# Shaping a minibinder against Rpo4

The target is Rpo4, a subunit of the DNA-directed RNA polymerase of Euryarchaeota. Its binding site combines an extended stretch near the N-terminus, whose backbone can pair with another strand, and neighbouring helices that present both hydrophobic and polar side chains.

Target sequence: MIGKRIEESRPLLLSEVLEVLEERDRNKEIKVFEQRFALDYLRKFSKLPLDKGRELLQELKSLGIDEWKAVKIVDILPGSQEELRTILMGDRIATDQGKLKEILELVEKYKS

Starting binder, 68 residues: QDPLAGMPLKFRELSDDGAYVFFPDADAEPEDAVAFVDRLDDDTGILFMIANYPGSQPWLVKLVDADQ

Folding the sequences together gives this model.
Amino acid sequence: MIGKRIEESRPLLLSEVLEVLEERDRNKEIKVFEQRFALDYLRKFSKLPLDKGRELLQELKSLGIDEWKAVKIVDILPGSQEELRTILMGDRIATDQGKLKEILELVEKYKS
Amino acid sequence: QDPLAGMPLKFRELSDDGAYVFFPDADAEPEDAVAFVDRLDDDTGILFMIANYPGSQPWLVKLVDADQ
């Protein structure tokens, strides 16, 4: 079967994709159902403005958090250590209460 | 990990909008789409996993022809 495969990839913030799809919507370039469905999802769940999301993402990465999980933290903005632990499930950081507190305090700084 | 790794996907390019829509098999209906790539240029795009709403995580991807 002939098709496409992924050669390279990186995760994106919901706000990164929202900005792209909002621009396409303004230009009447949302053409397929899947784009509309994705745009509706992004509008509902994207929280931080892109610039603040990128700032928080970099701070989380500087704390040693894997980019996959850091993106999820920015998109979810967990409000408790229990929510944060769920996002970090499978990572040793999830069992480090001092680190979890540090991460949660950083997140709370962006929720104001 | 590659968000599409190990998935037996079929894609359909939609003309004029530059999107690829991925289905679990060749006989899938349009509503069975599992992902799509909104193209940015000739070989890059934004992958969005449809089947995992809510909690879907978009990806910037580079696509190549799977000519094997």
């Amino acid at each position: 079967m002939i098709g496409k495969r992924i050669e390279e990839s990186r995760p994106l913030l919901l706000s990164e994709v929202l900005e792209v799809l909002e621009e396409r919507d303004r230009n009447k370039e949302i053409k397929v159902f899947e784009q509309r469905f994705a745009l509706d999802y992004l509008r509902k769940f994207s929280k931080l403005p892109l610039d603040k999301g990128r700032e928080l993402l970099q701070e989380l990465k500087s704390l040693g958090i894997d980019e996959w999980k850091a993106v999820k933290i920015v998109d979810i903005l967990p409000g408790s250590q229990e929510e944060l632990r769920t996002i970090l499930m499978g990572d040793r950081i999830a069992t480090d209460q001092g680190k979890l507190k540090e991460i949660l305090e950083l997140v709370e700084k962006y929720k104001s | 990990q590659d968000p599409l790794a190990g998935m037996p996907l079929k894609f359909r390019e939609l003309s004029d909008d530059g999107a690829y829509v991925f289905f679990p098999d060749a006989d899938a209906e349009p509503e069975d789409a599992v992902a799509f790539v909104d193209r940015l240029d000739d070989d890059t795009g934004i992958l969005f996993m449809i089947a995992n709403y809510p909690g879907s995580q978009p990806w910037l991807v580079k696509l190549v022809d799977a000519d094997q």

All structures and effects on binding described here are computed, not measured. Each candidate is built on the best design so far, called the template, and compared with it. Mutations are always in the binder, and target residues are labelled as such.

## The helical face and the paired strand

The first candidate is D38S+I46V. D38, on the binder's third strand, forms a salt bridge with target R24 and a hydrogen bond with target Q35, while I46, on the fourth, rests against target L12, V17 and V20. The variant is predicted to lower affinity. No reliable bound structure emerges, but losing a charge and trimming a hydrophobic side chain could each weaken the interface.

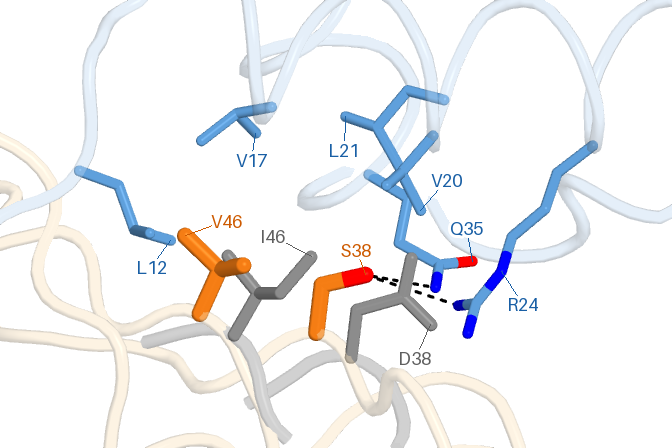
D38S+I46V near target L12, V17, V20, R24 and Q35, with old side chains gray, new ones orange and target residues blue. In every panel, a dashed line is a polar contact in that particular model; the description keeps to bonds found in a majority of the models.

In L14S+F36L+L60S, L14 starts out touching target V32, and F36 lies against target E34, Q35 and A38. L60, on the fifth strand, pairs its backbone with target R10 and contacts target L12. Together the mutations impair modelled binding. The binder's placement is uncertain, though all three remove hydrophobic surface, a plausible cost.

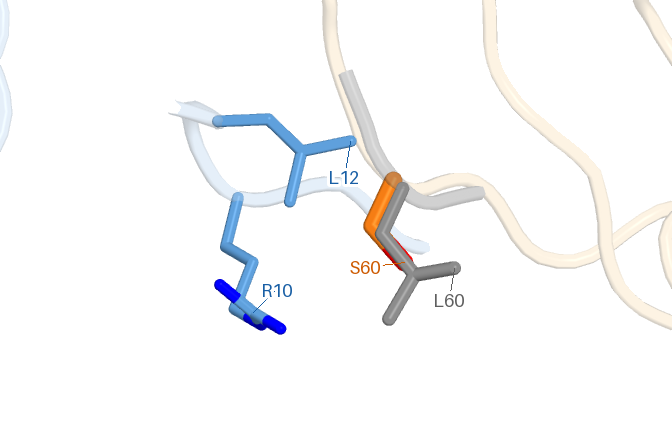
L60S beside target R10 and L12.

P3V+D17F+F48Y changes a proline against target I6, an aspartate grazing target K31 and a phenylalanine against target A38 and L42. The predicted interaction loses strength against the template. With no dependable geometry to inspect, one possibility is that the tyrosine hydroxyl suits those nonpolar neighbours poorly.

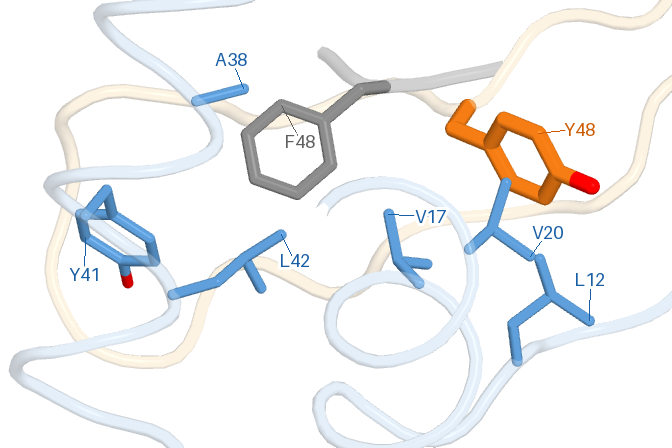
F48Y with target L12, V17, V20, A38, Y41 and L42.

Next comes K10R+R39I+V61F. K10 touches target M1, the backbone of R39 hydrogen-bonds to target R24, and V61 meets target I6. This variant is classed as lowering predicted affinity. Its contacts are unresolved, but phenylalanine may be too bulky beside the paired strands.

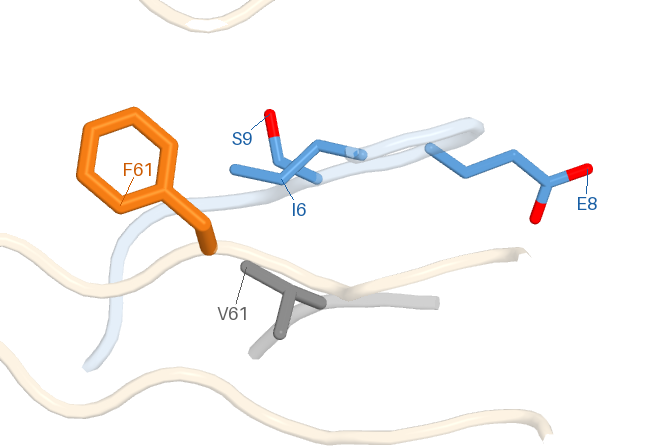
V61F laid onto the template's pose, near target I6, E8 and S9.

## The loops and their neighbouring strands

D2R+Q57H alters two loop residues, which contact target I6 and P11 respectively. It has little effect on computed binding, and the template is retained. Although the bound arrangement is uncertain, the tolerated charge reversal suggests that this template depends little on the acid at position 2.

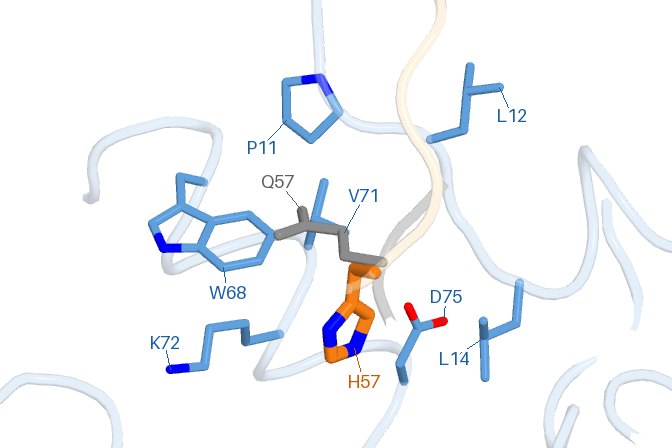
Q57H with target P11, L12, L14 and W68.

F11Y+L60I changes a ring lying against target G3 and K4, and the leucine beside target R10 and L12. The modelled interaction is weaker than the template's. No trustworthy structure shows why; the added hydroxyl or isoleucine's branching near the backbone might disturb the fit.

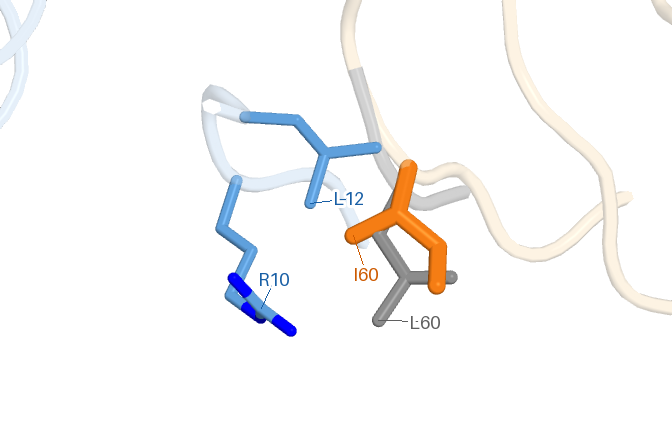
L60I beside target R10 and L12.

F36N+Y53F replaces the ring against target E34, Q35 and A38, and a loop tyrosine against target F37 and Y41. The variant is expected to lower affinity. It cannot be placed reliably, but exchanging an aromatic ring for a small amide is the more drastic change and the likelier cause.

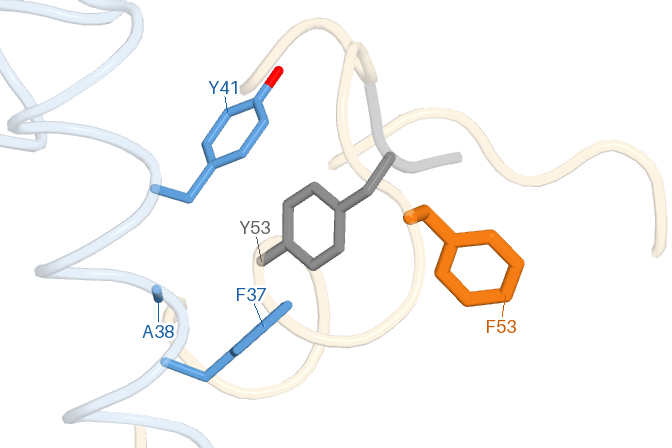
Y53F near target F37, A38 and Y41.

F36N+Y53W revisits the same contacts with tryptophan at position 53. These mutations also impair predicted binding, again without a settled pose. Suspicion falls on the shared F36N, although both candidates also give up the tyrosine.

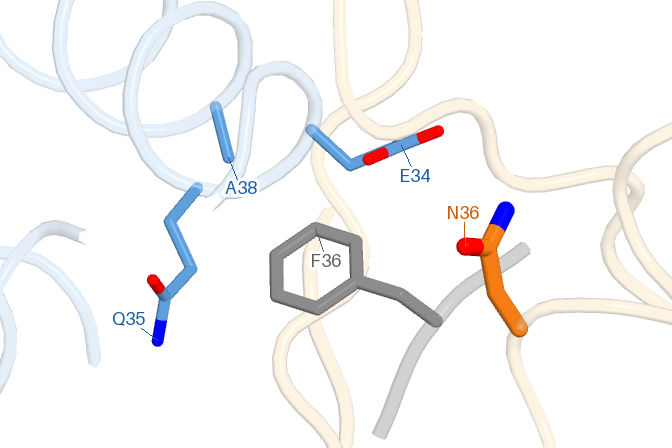
F36N laid onto the template's pose, near target E34, Q35 and A38.

P54I+Q57V+P58I rewrites the loop leading into the fifth strand. P54 touches target F45, Q57 touches target P11, and P58 sits among target L12, L14 and V17, sharing a backbone hydrogen bond with the first. The computed interaction loses strength. Its geometry is unclear, but proline restricts the backbone, so removing two may loosen the loop.

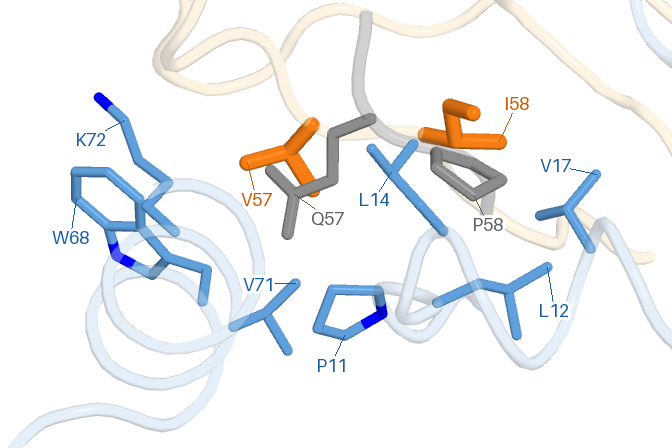
Q57V+P58I with target P11, L12, L14, V17 and W68.

In A5E+G18T+W59M, neither A5 nor G18 has a steady partner, while W59 spreads over target S9, R10, P11 and W68. The variant is predicted to enhance affinity greatly and becomes the template. E5 now reaches target I6 and E7, T18 meets target V32 and Q35, and M59 keeps only target W68.

Binder G6 and L9 also gain backbone hydrogen bonds with target I6 and K4 respectively, while some packing by binder F11, L14 and Y20 disappears. The target's strand now bonds to two binder segments, which may explain the gain, though no single mutation can be credited.

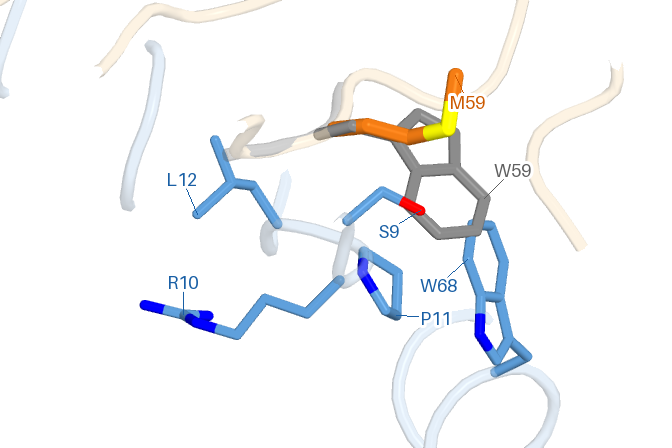
W59M with target S9, R10, P11, L12 and W68.

## The third strand against the helices

D38E+G55Q changes the aspartate bonded to target R24 and Q35, and a glycine that only brushes target Y41. Introduced into this binder, the pair improves modelled binding and is carried forward. E38 keeps both polar bonds and adds packing against target L21, R24 and Q35, while Q55 rests on target Y41. The longer side chains probably bridge these gaps better, though their contributions are not separated. Binder E5 also gains hydrogen bonds to target S9 and the backbone of target E8, which loses its backbone bond with binder K62.

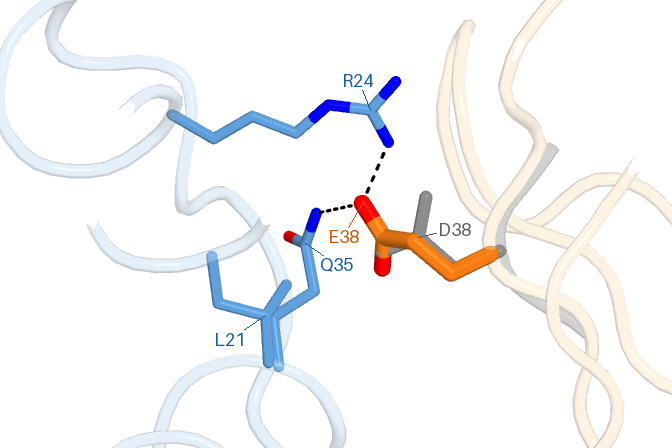
D38E with target L21, R24 and Q35.

F36I+Y53R+D67E follows. In this template F36 contacts target V32 and E34, Y53 lies against target F37 and hydrogen-bonds to the backbone of target E34, and D67 has no steady partner. The predicted interaction weakens. I36 retains only target E34, R53 makes no lasting contact, and binder E5 loses its hydrogen bonds to target E8 and S9. The lost aromatic packing is a likely contributor.

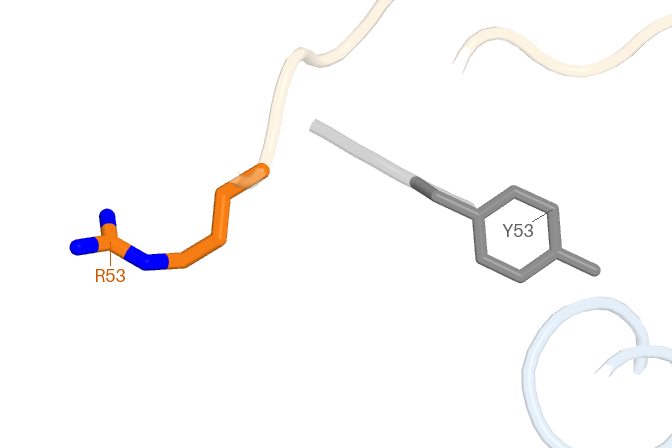
Y53R with the template laid onto the new pose, and no target residue close enough to draw.

In L40E+P54L+V64I, L40 initially touches target V20, and P54 nestles against target F37, A38 and Y41. V64 pairs with the backbone of target R5 and contacts target E7. The variant is predicted to lower affinity sharply. E40 trades its hydrophobic contact for a salt bridge with target R24, L54 loses steady contact, and I64 preserves the pairing. The new salt bridge apparently cannot repay the packing lost along the helices.

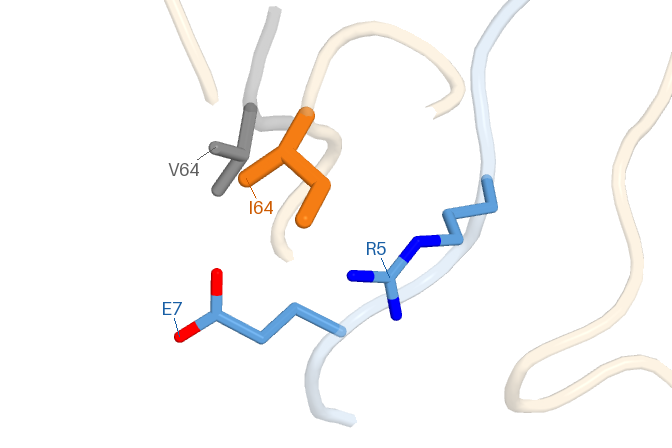
V64I beside target R5 and E7.

## Along the target's N-terminal strand

F36R+K62R replaces the ring against target V32 and E34, and a lysine that pairs with the backbone of target E7 and forms a salt bridge with target E8. The mutations impair computed binding. R62 bridges to both glutamates and R36 bonds to the backbone of target E34, but binder Y53 loses its own bond there, and positions 18 and 36 let go of target V32. Once more, extra charge pairing seems not to offset a disturbed fit.

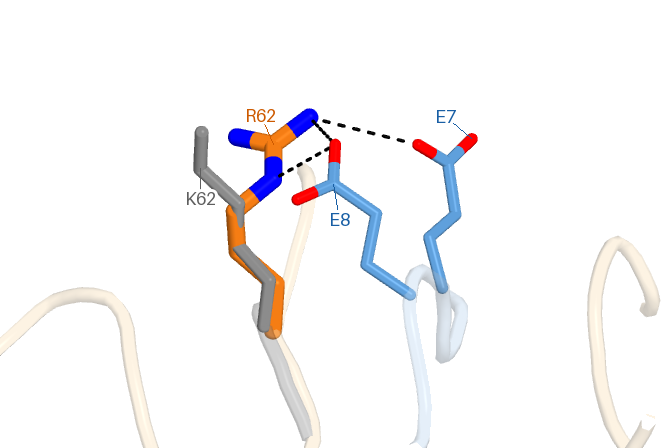
K62R beside target E7 and E8.

D2E+D17Q+V61T changes D2, which touches target S9; D17, which lies against target R24 near the like-charged target E29; and V61, which contacts target I6 and S9. The modelled interaction is far weaker than the template's. No reliable structure explains the drop, though threonine's hydroxyl may be unwelcome beside target I6.

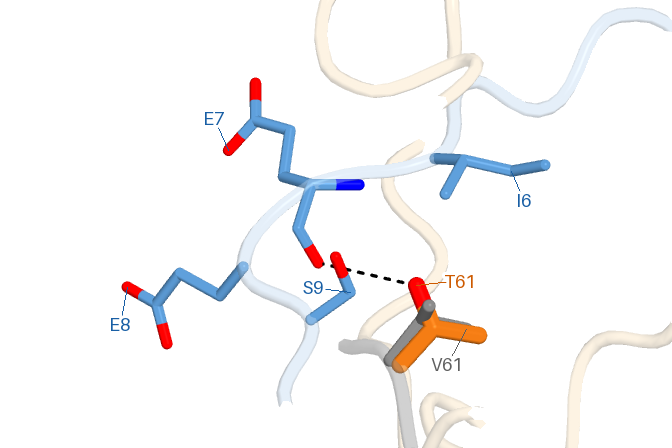
V61T with target I6, E7, E8 and S9.

E5D+F48H alters the glutamate that touches target E7 and hydrogen-bonds to target E8 and S9, along with a phenylalanine that now only skims target V17. The variant is expected to lower affinity greatly. D5 loses the bond to target S9, H48 makes only faint contact, and binder L9 loses its backbone bond with target K4. Aspartate may be too short, or the more polar histidine may unsettle the binder's own packing.

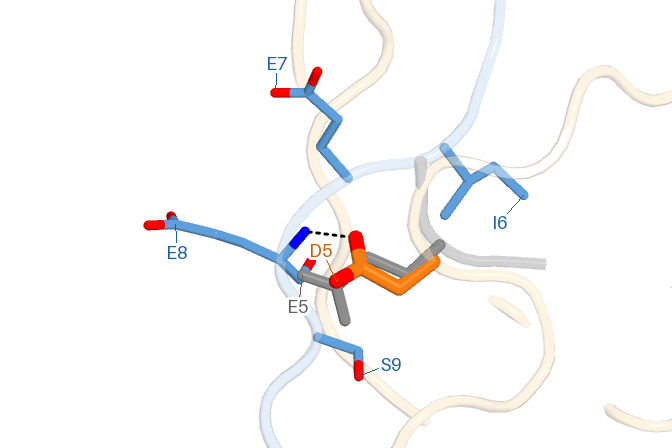
E5D with target I6, E7, E8 and S9.

## The whole interface

The best design carries A5E+G18T+D38E+G55Q+W59M. It is predicted to bind far better than the starting binder, and its interface is modelled with confidence.

Final sequence: QDPLEGMPLKFRELSDDTAYVFFPDADAEPEDAVAFVERLDDDTGILFMIANYPQSQPMLVKLVDADQ

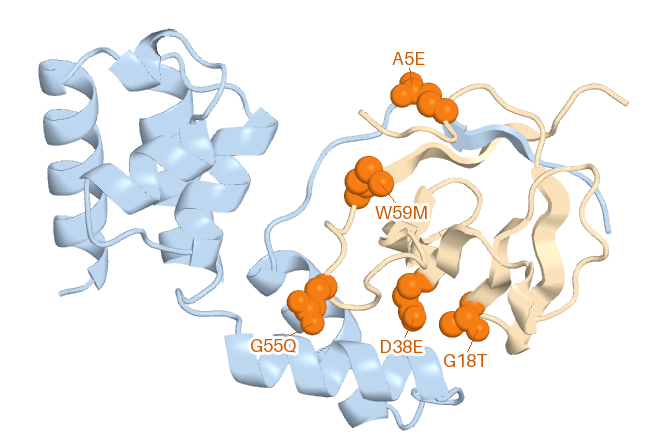
The final complex, with the target pale blue, the binder pale orange and side chains that differ from the start as orange spheres.

The predictions favor a binder that holds the target's N-terminal stretch through backbone hydrogen bonds, from binder P58, L60, K62, V64 and A66 in one segment and G6 and L9 in another. Alongside these, they favor a glutamate at position 5 long enough to reach target S9, leucine at 60, a small nonpolar valine at 61, and methionine at 59 against target W68.

On the helices, they favor a long acid at position 38 for target R24 and Q35, threonine at 18 near target V32, and glutamine at 55 against target Y41. Aromatic rings at 36 and 53, prolines at 54 and 58, and aliphatic side chains at 40 and 46 complete the packing.

Because mutations always come in groups here, each positional preference is an inference. Taken together, the predictions argue against replacing those rings or prolines, shortening the acid at position 5, or giving up hydrophobic packing for an extra salt bridge.